# Substitutions in a minibinder against a putative HTH-type transcriptional regulator

The target was a putative HTH-type transcriptional regulator from Gammaproteobacteria.

Target sequence: MNVSEFSNRTGLSPHTIRYYDKIGLLDDVQRRANGHRSFTEKDLSWLAFVKRLKDTGMPLANIQKYAQLRKAGQSTLQARQKLLIDHADALGQRIADQQTHLKNLENKIAFYQAEINHTNPID

Starting binder sequence: SDLELEEEVDYAIEAVLDLFDAILFEGKKQGVPDEVIDEIFAINDEILEALEKIKAKLKKERLKREAQ

Predicted complex (target, then binder):
């Protein structure tokens, strides 16, 4: 598929696709005889995964490291898994921190509800 | 860690890409002329280049400390 189709299907601008290519997140993109870039269904699946890593807060440098390991093939399966394990642990810590913040906020809301009831009692 | 500052720059790069993608998709939807969209792309490139320079400076300083 051409870059326009690839942009529409990934939701990434052609500009973002060029930047990702520049920094090595894409495989060597094949060119047609007319010089235009050609993208495959494999490229779509790969960028969908990259988007999930990005949306969960993986640093760009770690996504680039994952991409290089992926290009090396099956010899790097354990290294790729370790990157994802470390990422999942970091994400889990961030979720736990935010859950604590939510609980503290809920406690503050409950405090104000009790103060409102004491100040403006029903009947 | 030694890489935390570079990671902050990486998050900024991703945020800049997201912002300009959102502006461009919404601008096309509202009929913004292609010439204006091209100018916005040029501004985005300048911002990304500046962020890459910051990242490169931080990397050089980290590698200098690690060599000592």
């Amino acid at each position: 598929m051409n870059v326009s189709e690839f942009s529409n299907r990934t939701g990434l601008s052609p500009h973002t696709i060029r930047y990702y290519d520049k920094i090595g997140l894409l495989d060597d993109v094949q060119r047609r005889a007319n010089g235009h870039r050609s993208f495959t269904e494999k490229d779509l699946s790969w960028l969908a995964f990259v988007k999930r890593l990005k949306d969960t807060g993986m640093p760009l440098a770690n996504i680039q490291k994952y991409a290089q390991l992926r290009k090396a093939g099956q010899s790097t399966l354990q290294a790729r898994q370790k990157l994802l394990i470390d990422h999942a642990d970091a994400l889990g810590q961030r979720i736990a921190d935010q859950q604590t913040h939510l609980k503290n906020l809920e406690n503050k809301i409950a405090f104000y509800q009790a103060e409102i009831n004491h100040t403006n009692p029903i009947d | 860690s030694d890489l935390e500052l570079e990671e902050e720059v990486d998050y900024a790069i991703e945020a800049v890409l997201d912002l300009f993608d959102a502006i461009l998709f919404e601008g096309k939807k509202q009929g913004v002329p292609d010439e204006v969209i091209d100018e916005i792309f040029a501004i985005n490139d300048e911002i990304l280049e500046a962020l890459e320079k910051i990242k490169a400076k931080l990397k050089k300083e980290r590698l200098k400390r690690e060599a000592q």

All structures and changes in binding described here were predicted by computation, and none was measured.

## Mutant 1: D10T/E52I

D10T/E52I ranked worse than the starting design. On the binder's first helix, D10 had rested against target L60 and hydrogen-bonded to the backbone of target A61. On the second, E52 had hydrogen-bonded to target Y19. The mutant could not be placed reliably, but threonine is shorter than aspartate and the isoleucine side chain cannot hydrogen-bond, so both links may have suffered.

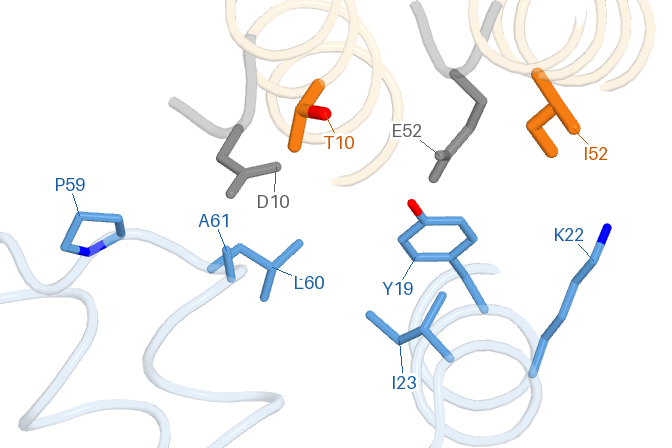
D10T/E52I near target Y19, L60 and A61, with old side chains in gray, new ones in orange and target residues in blue. Only one of the repeated predictions is pictured each time, with dashes for its possible hydrogen bonds; the text goes by what most predictions agree on, which may be fewer bonds.

## Mutant 2: Y11L/I13S/D18Y/N44H

Y11L/I13S/D18Y/N44H ranked far worse than the start. Binder Y11 had engaged target P59 and the G57 backbone, binder I13 had leaned on target Y19, and binder D18 had formed a salt bridge with target K54. Binder N44 had only grazed target H15. With no dependable model of the new complex, the drop could not be traced to any one of these.

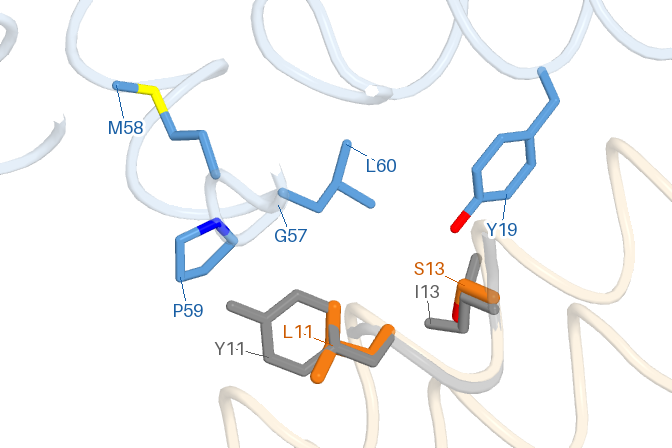
Y11L and I13S, overlaid on the earlier design's pose, beside target Y19, G57 and P59.

## Mutant 3: E7D/F41G/D45I/L48I

E7D/F41G/D45I/L48I also ranked far worse. Binder E7 and L48 had lain against target P59 and Y19, respectively, while target H15 had received packing from binder F41 and a hydrogen bond from binder D45. Removing both partners of that histidine was a plausible cost, although the mutant's placement was uncertain.

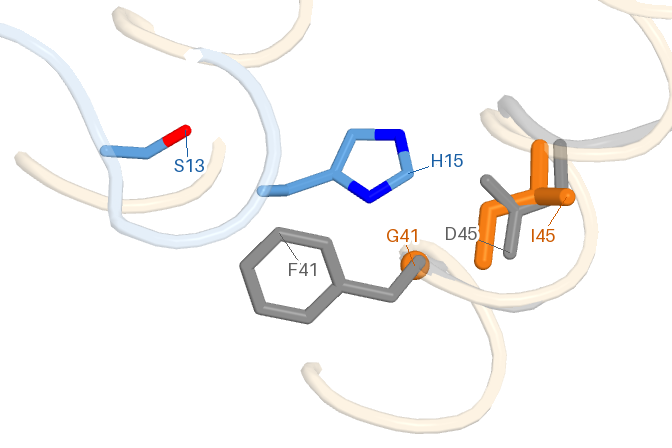
D45I and F41G, overlaid on the earlier design's pose, beside target S13 and H15.

## Mutant 4: E14F/D45A

E14F/D45A ranked far better than the start and became the running best. Binder E14 had hydrogen-bonded to target Y20 and paired with the charge of target K54. The phenylalanine instead nestled against target K54, L60 and I63, suggesting that this largely aliphatic patch preferred a nonpolar ring.

Binder A45 gave up the hydrogen bond to target H15, and binder D21 stopped packing against target S13. Binder L17 gained contact with target Y20 and a backbone hydrogen bond to target T16. Neither substitution was tested alone.

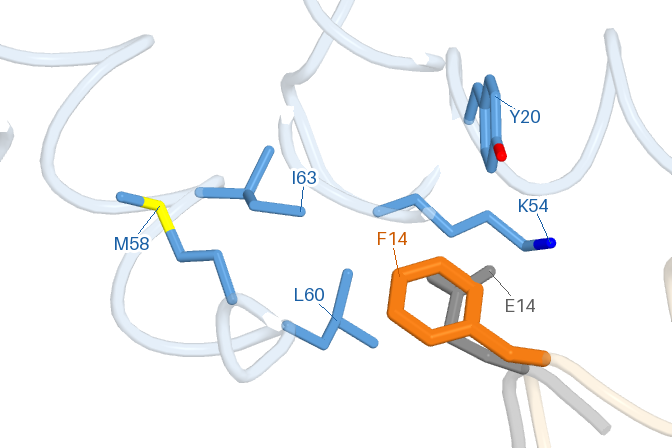
E14F among target Y20, K54, L60 and I63.

## Mutant 5: F14I/F20T/F41K

Against the new running best, F14I/F20T/F41K ranked far worse. It removed the ring lying on target K54, L60 and I63, along with two rings touching target H15. No trustworthy pose emerged, but the shorter branched side chains and the charged lysine probably covered these surfaces poorly.

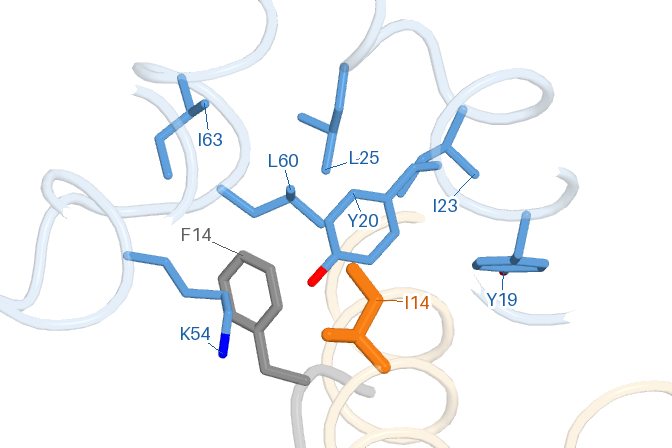
F14I with target Y20, K54, L60 and I63.

## Mutant 6: L24Y/E35K/F41Y/A45D

L24Y/E35K/F41Y/A45D ranked better, and all four substitutions were carried forward. Binder L24 had touched target S13, and the larger tyrosine reached P14 as well. Binder Y41 kept a ring against target H15, the restored D45 recovered its hydrogen bond to that histidine, and position 35 stayed out of steady contact.

Elsewhere, binder D10 gained packing with target P59 and hydrogen bonds to the L60 and A61 backbone. Binder L17 lost its recently gained contacts, and binder F25 left target N8. Several changes could have shared in the net gain.

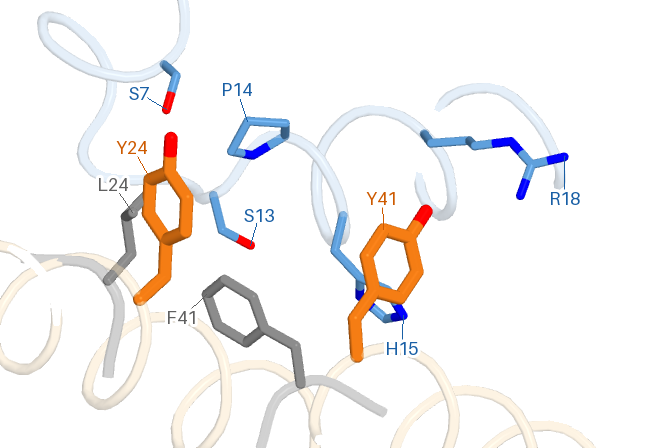
L24Y and F41Y beside target S13, P14 and H15.

## Mutant 7: E7R/F14L/D45Q

With E7R/F14L/D45Q, the design ranked worse. Binder R7 still met target P59, but binder L14 reached only target K54 and L60, missing I63. Binder Q45 merely brushed target H15, and binder D10 lost its newly gained contacts. Leucine may have been too small for the patch, though the lost hydrogen bonds offered another explanation.

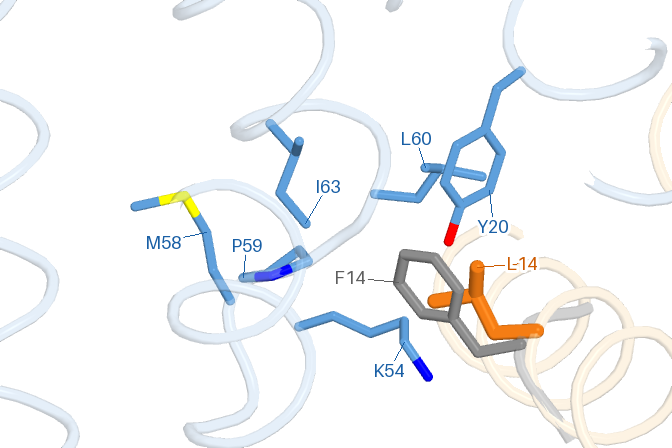
F14L among target K54, L60 and I63.

## Mutant 8: F20I/D21E/F25A/E52M

F20I/D21E/F25A/E52M ranked worse than the running best. Binder E21 preserved the hydrogen bonds to target S13 and T16, but alanine at binder position 25 abandoned the phenylalanine's contacts with target G11, L12 and S13. Binder I20 only skimmed the surface, and binder M52 lost the hydrogen bond to target Y19. Uncovering the target's G11–S13 loop was one likely cost among several.

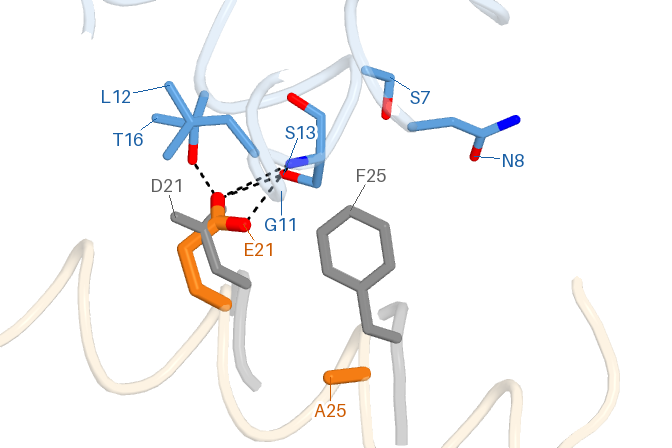
D21E and F25A beside target G11, L12, S13 and T16.

## Mutant 9: Y11F/Y41F/N44E

Y11F/Y41F/N44E ranked about the same and was not kept. Binder F11 still lay against target G57 and P59, without the tyrosine's hydrogen bond to the G57 backbone. Binder F41 stayed on target H15, while binder positions 20 and 44 loosened their contact with it. Neither tyrosine hydroxyl appeared essential.

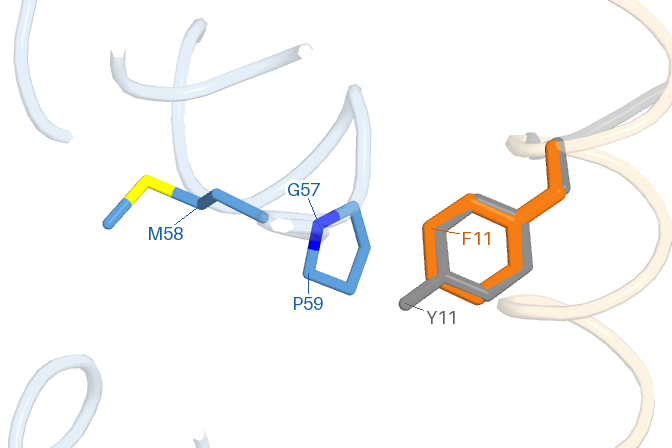
Y11F next to target G57, M58 and P59.

## Mutant 10: F14W/Y41Q

The pair F14W/Y41Q ranked worse. Binder W14 kept target K54 and L60 but exchanged I63 for Y20. Nearby, binder D10 slipped off target P59 and binder I13 off target L60, as though the bulkier indole had disturbed the helix's seating. Binder Q41 still touched target H15, but losing the ring there may also have mattered.

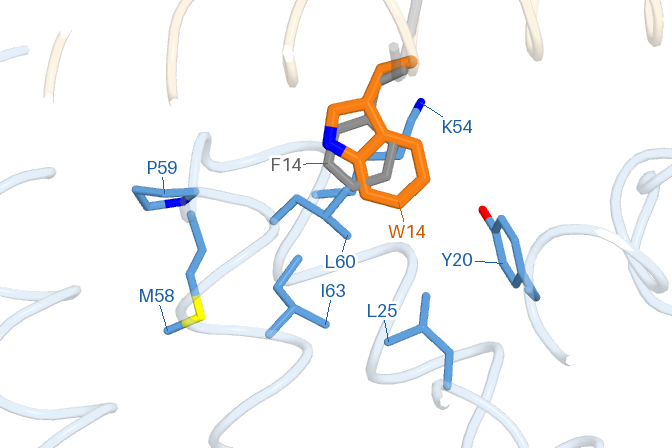
F14W among target Y20, K54, L60 and I63.

## Mutant 11: E7K/L17I/F25I/D45E

E7K/L17I/F25I/D45E likewise ranked worse. Binder K7 retained target P59, and binder I17 retained target T16 and Y19. The visible losses lay elsewhere: binder I25 hardly reached target G11, where phenylalanine had spanned the loop, and binder E45 no longer held target H15. A compact, branched side chain seemed a poor replacement for the ring at position 25.

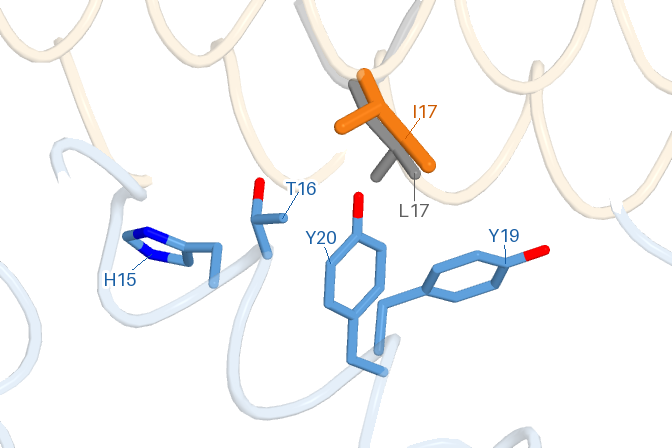
L17I facing target T16, Y19 and Y20.

## Mutant 12: L3K/Y11M/N44E/I54L

L3K/Y11M/N44E/I54L ranked roughly level with the running best, which stayed in place. Binder positions 3 and 54 had no lasting target contact before or after. Binder M11 lost target G57 but kept P59, again suggesting that the backbone hydrogen bond was dispensable. Binder E44 remained against target H15, although binder F20 lost touch with it.

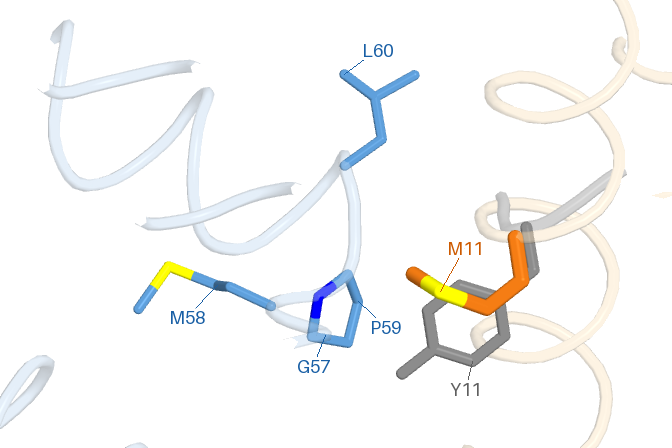
Y11M next to target G57 and P59.

## Mutant 13: E7R/F14L/D21N/F25I

The design carrying E7R/F14L/D21N/F25I ranked far worse. Binder R7 kept target P59, but binder L14 again missed target I63 and binder I25 largely left the G11–S13 loop. Binder L17 also lost target T16, and binder F20 lost target H15. Binder N21 kept the aspartate's contacts without its charge. Thinner packing at two separate sites may have added up, and a cost from the neutral amide could not be excluded.

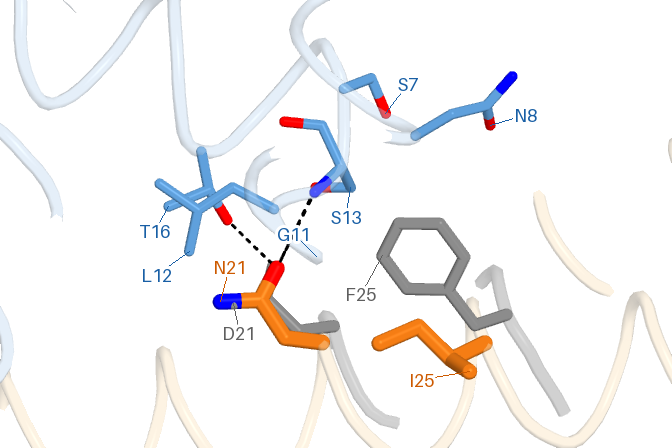
D21N and F25I beside target G11, L12, S13 and T16.

## Mutant 14: F14Y/F25I

F14Y/F25I ranked worse. Binder Y14 stayed on target K54 and L60 and added hydrogen bonds to the M58 and L60 backbone, but lost I63. Burying a hydroxyl costs it its water, which new hydrogen bonds may only just repay. However, binder I25 again made only glancing contact with target G11, so the tyrosine was not necessarily at fault.

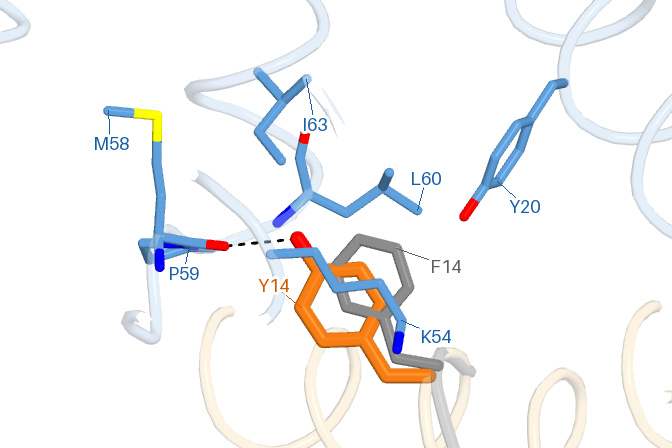
F14Y among target K54, M58, L60 and I63.

## Mutant 15: L17Y/D18W

Compared with the running best, L17Y/D18W ranked far worse. Binder Y17 kept target T16 and Y19, adding contact with H15 and a backbone hydrogen bond to T16. Binder W18, however, gave up the salt bridge to target K54 and found no stable partner, while binder D10 lost target P59 and its hydrogen bonds to the backbone. These losses probably outweighed the added contacts.

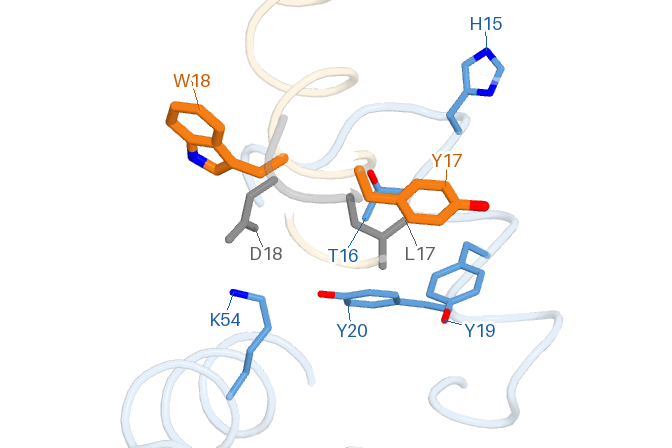
L17Y/D18W with target H15, T16, Y19 and K54.

## Mutant 16: F20Y/D21E

F20Y/D21E left the ranking essentially unchanged and was not carried forward. Binder E21 kept the charge and the hydrogen bonds to target S13 and T16, so the longer acid seemed acceptable. Binder Y20 stayed on target H15 but left S13, as did binder F25. Binder D45 lost its hydrogen bond to target H15, perhaps offset by binder L17 reaching target Y20.

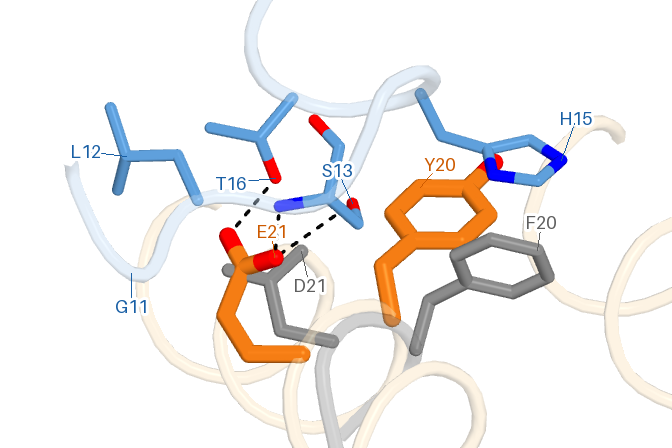
D21E and F20Y beside target S13, H15 and T16.

## Mutant 17: D10V/I13Y/Y41L/L48N

D10V/I13Y/Y41L/L48N ranked far worse. Binder V10 touched target L60 but could not replace the aspartate's hydrogen bonds to the backbone. Binder Y13 kept target Y19 and lost L60, binder N48 scarcely reached target Y19, and binder L41 remained on target H15. The unchanged binder residues Y11, F14 and F20 also shed contacts, suggesting a broadly poorer fit.

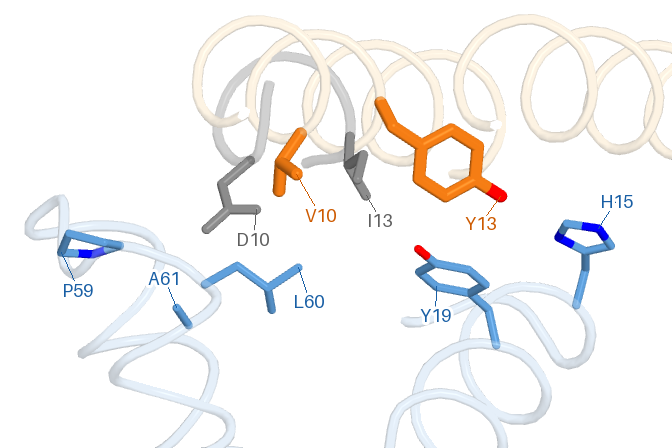
D10V and I13Y near target Y19, P59, L60 and A61.

## Mutant 18: E7N/F20G/Y41F

E7N/F20G/Y41F ranked better and took over as the running best. Binder N7 still lay against target P59 and binder F41 against target H15. Binder G20 only brushed target S13, where phenylalanine had covered both S13 and H15. The contacts did not explain the improvement, though they indicated that position 20 could do without a ring.

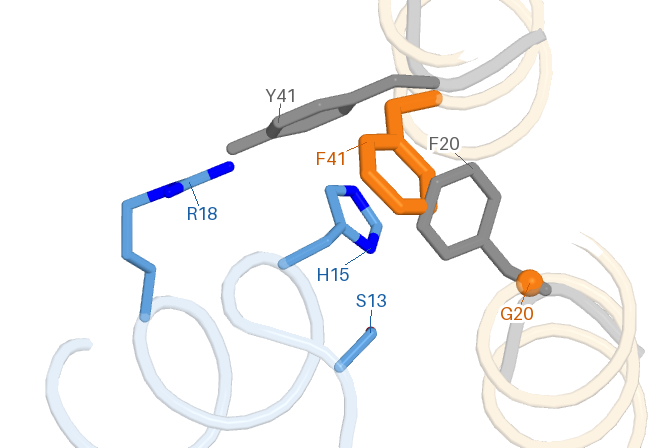
Y41F and F20G beside target S13, H15 and R18.

## The design with E7N/E14F/F20G/L24Y/E35K

Mutant 18 was the best overall and ranked far better than the start, with a confidently predicted interface. It carried E7N/E14F/F20G/L24Y/E35K, positions 41 and 45 having returned to their starting residues.

Final binder sequence: SDLELENEVDYAIFAVLDLGDAIYFEGKKQGVPDKVIDEIFAINDEILEALEKIKAKLKKERLKREAQ

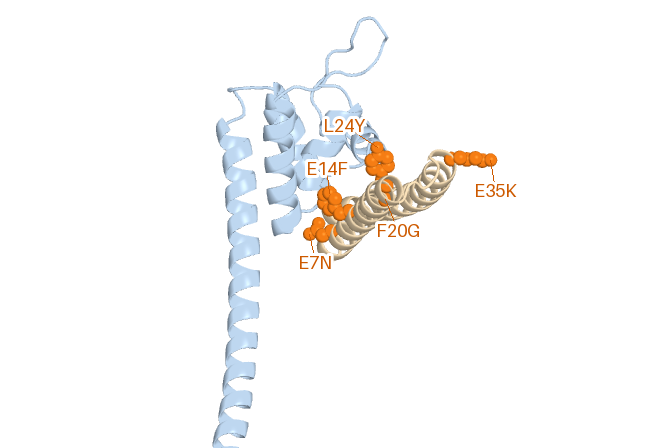
The whole final complex, with the target in pale blue, the binder in pale orange and side chains that differ from the start as orange spheres.

## What the predictions favored for this target

The binder's first helix carried most of the interface. The predictions favored phenylalanine at position 14 against target K54, L60 and I63, and aromatic rings at 24 and 25 over target G11–P14. Aliphatic side chains at binder 13 and 17 covered target Y19. Acids surrounded this packing: binder D10 at the target's L60–A61 backbone, binder D18 at target K54, and aspartate or glutamate at binder 21 for target S13 and T16.

On the second helix, the favored designs placed phenylalanine or tyrosine at 41 against target H15, with binder L48 and E52 on target Y19. In the final model, E52 also formed a salt bridge with target K22. Binder D45 suited target H15 but appeared dispensable. Binder position 11 accepted other large nonpolar side chains, and position 20 even accepted glycine.

Because substitutions always came in groups, these preferences remained inferences. On that footing, the predictions argued against losing the reach from binder position 14 to target I63, removing the rings at binder 25 or 41, and replacing the acids at binder 10 or 18 with nonpolar or aromatic residues.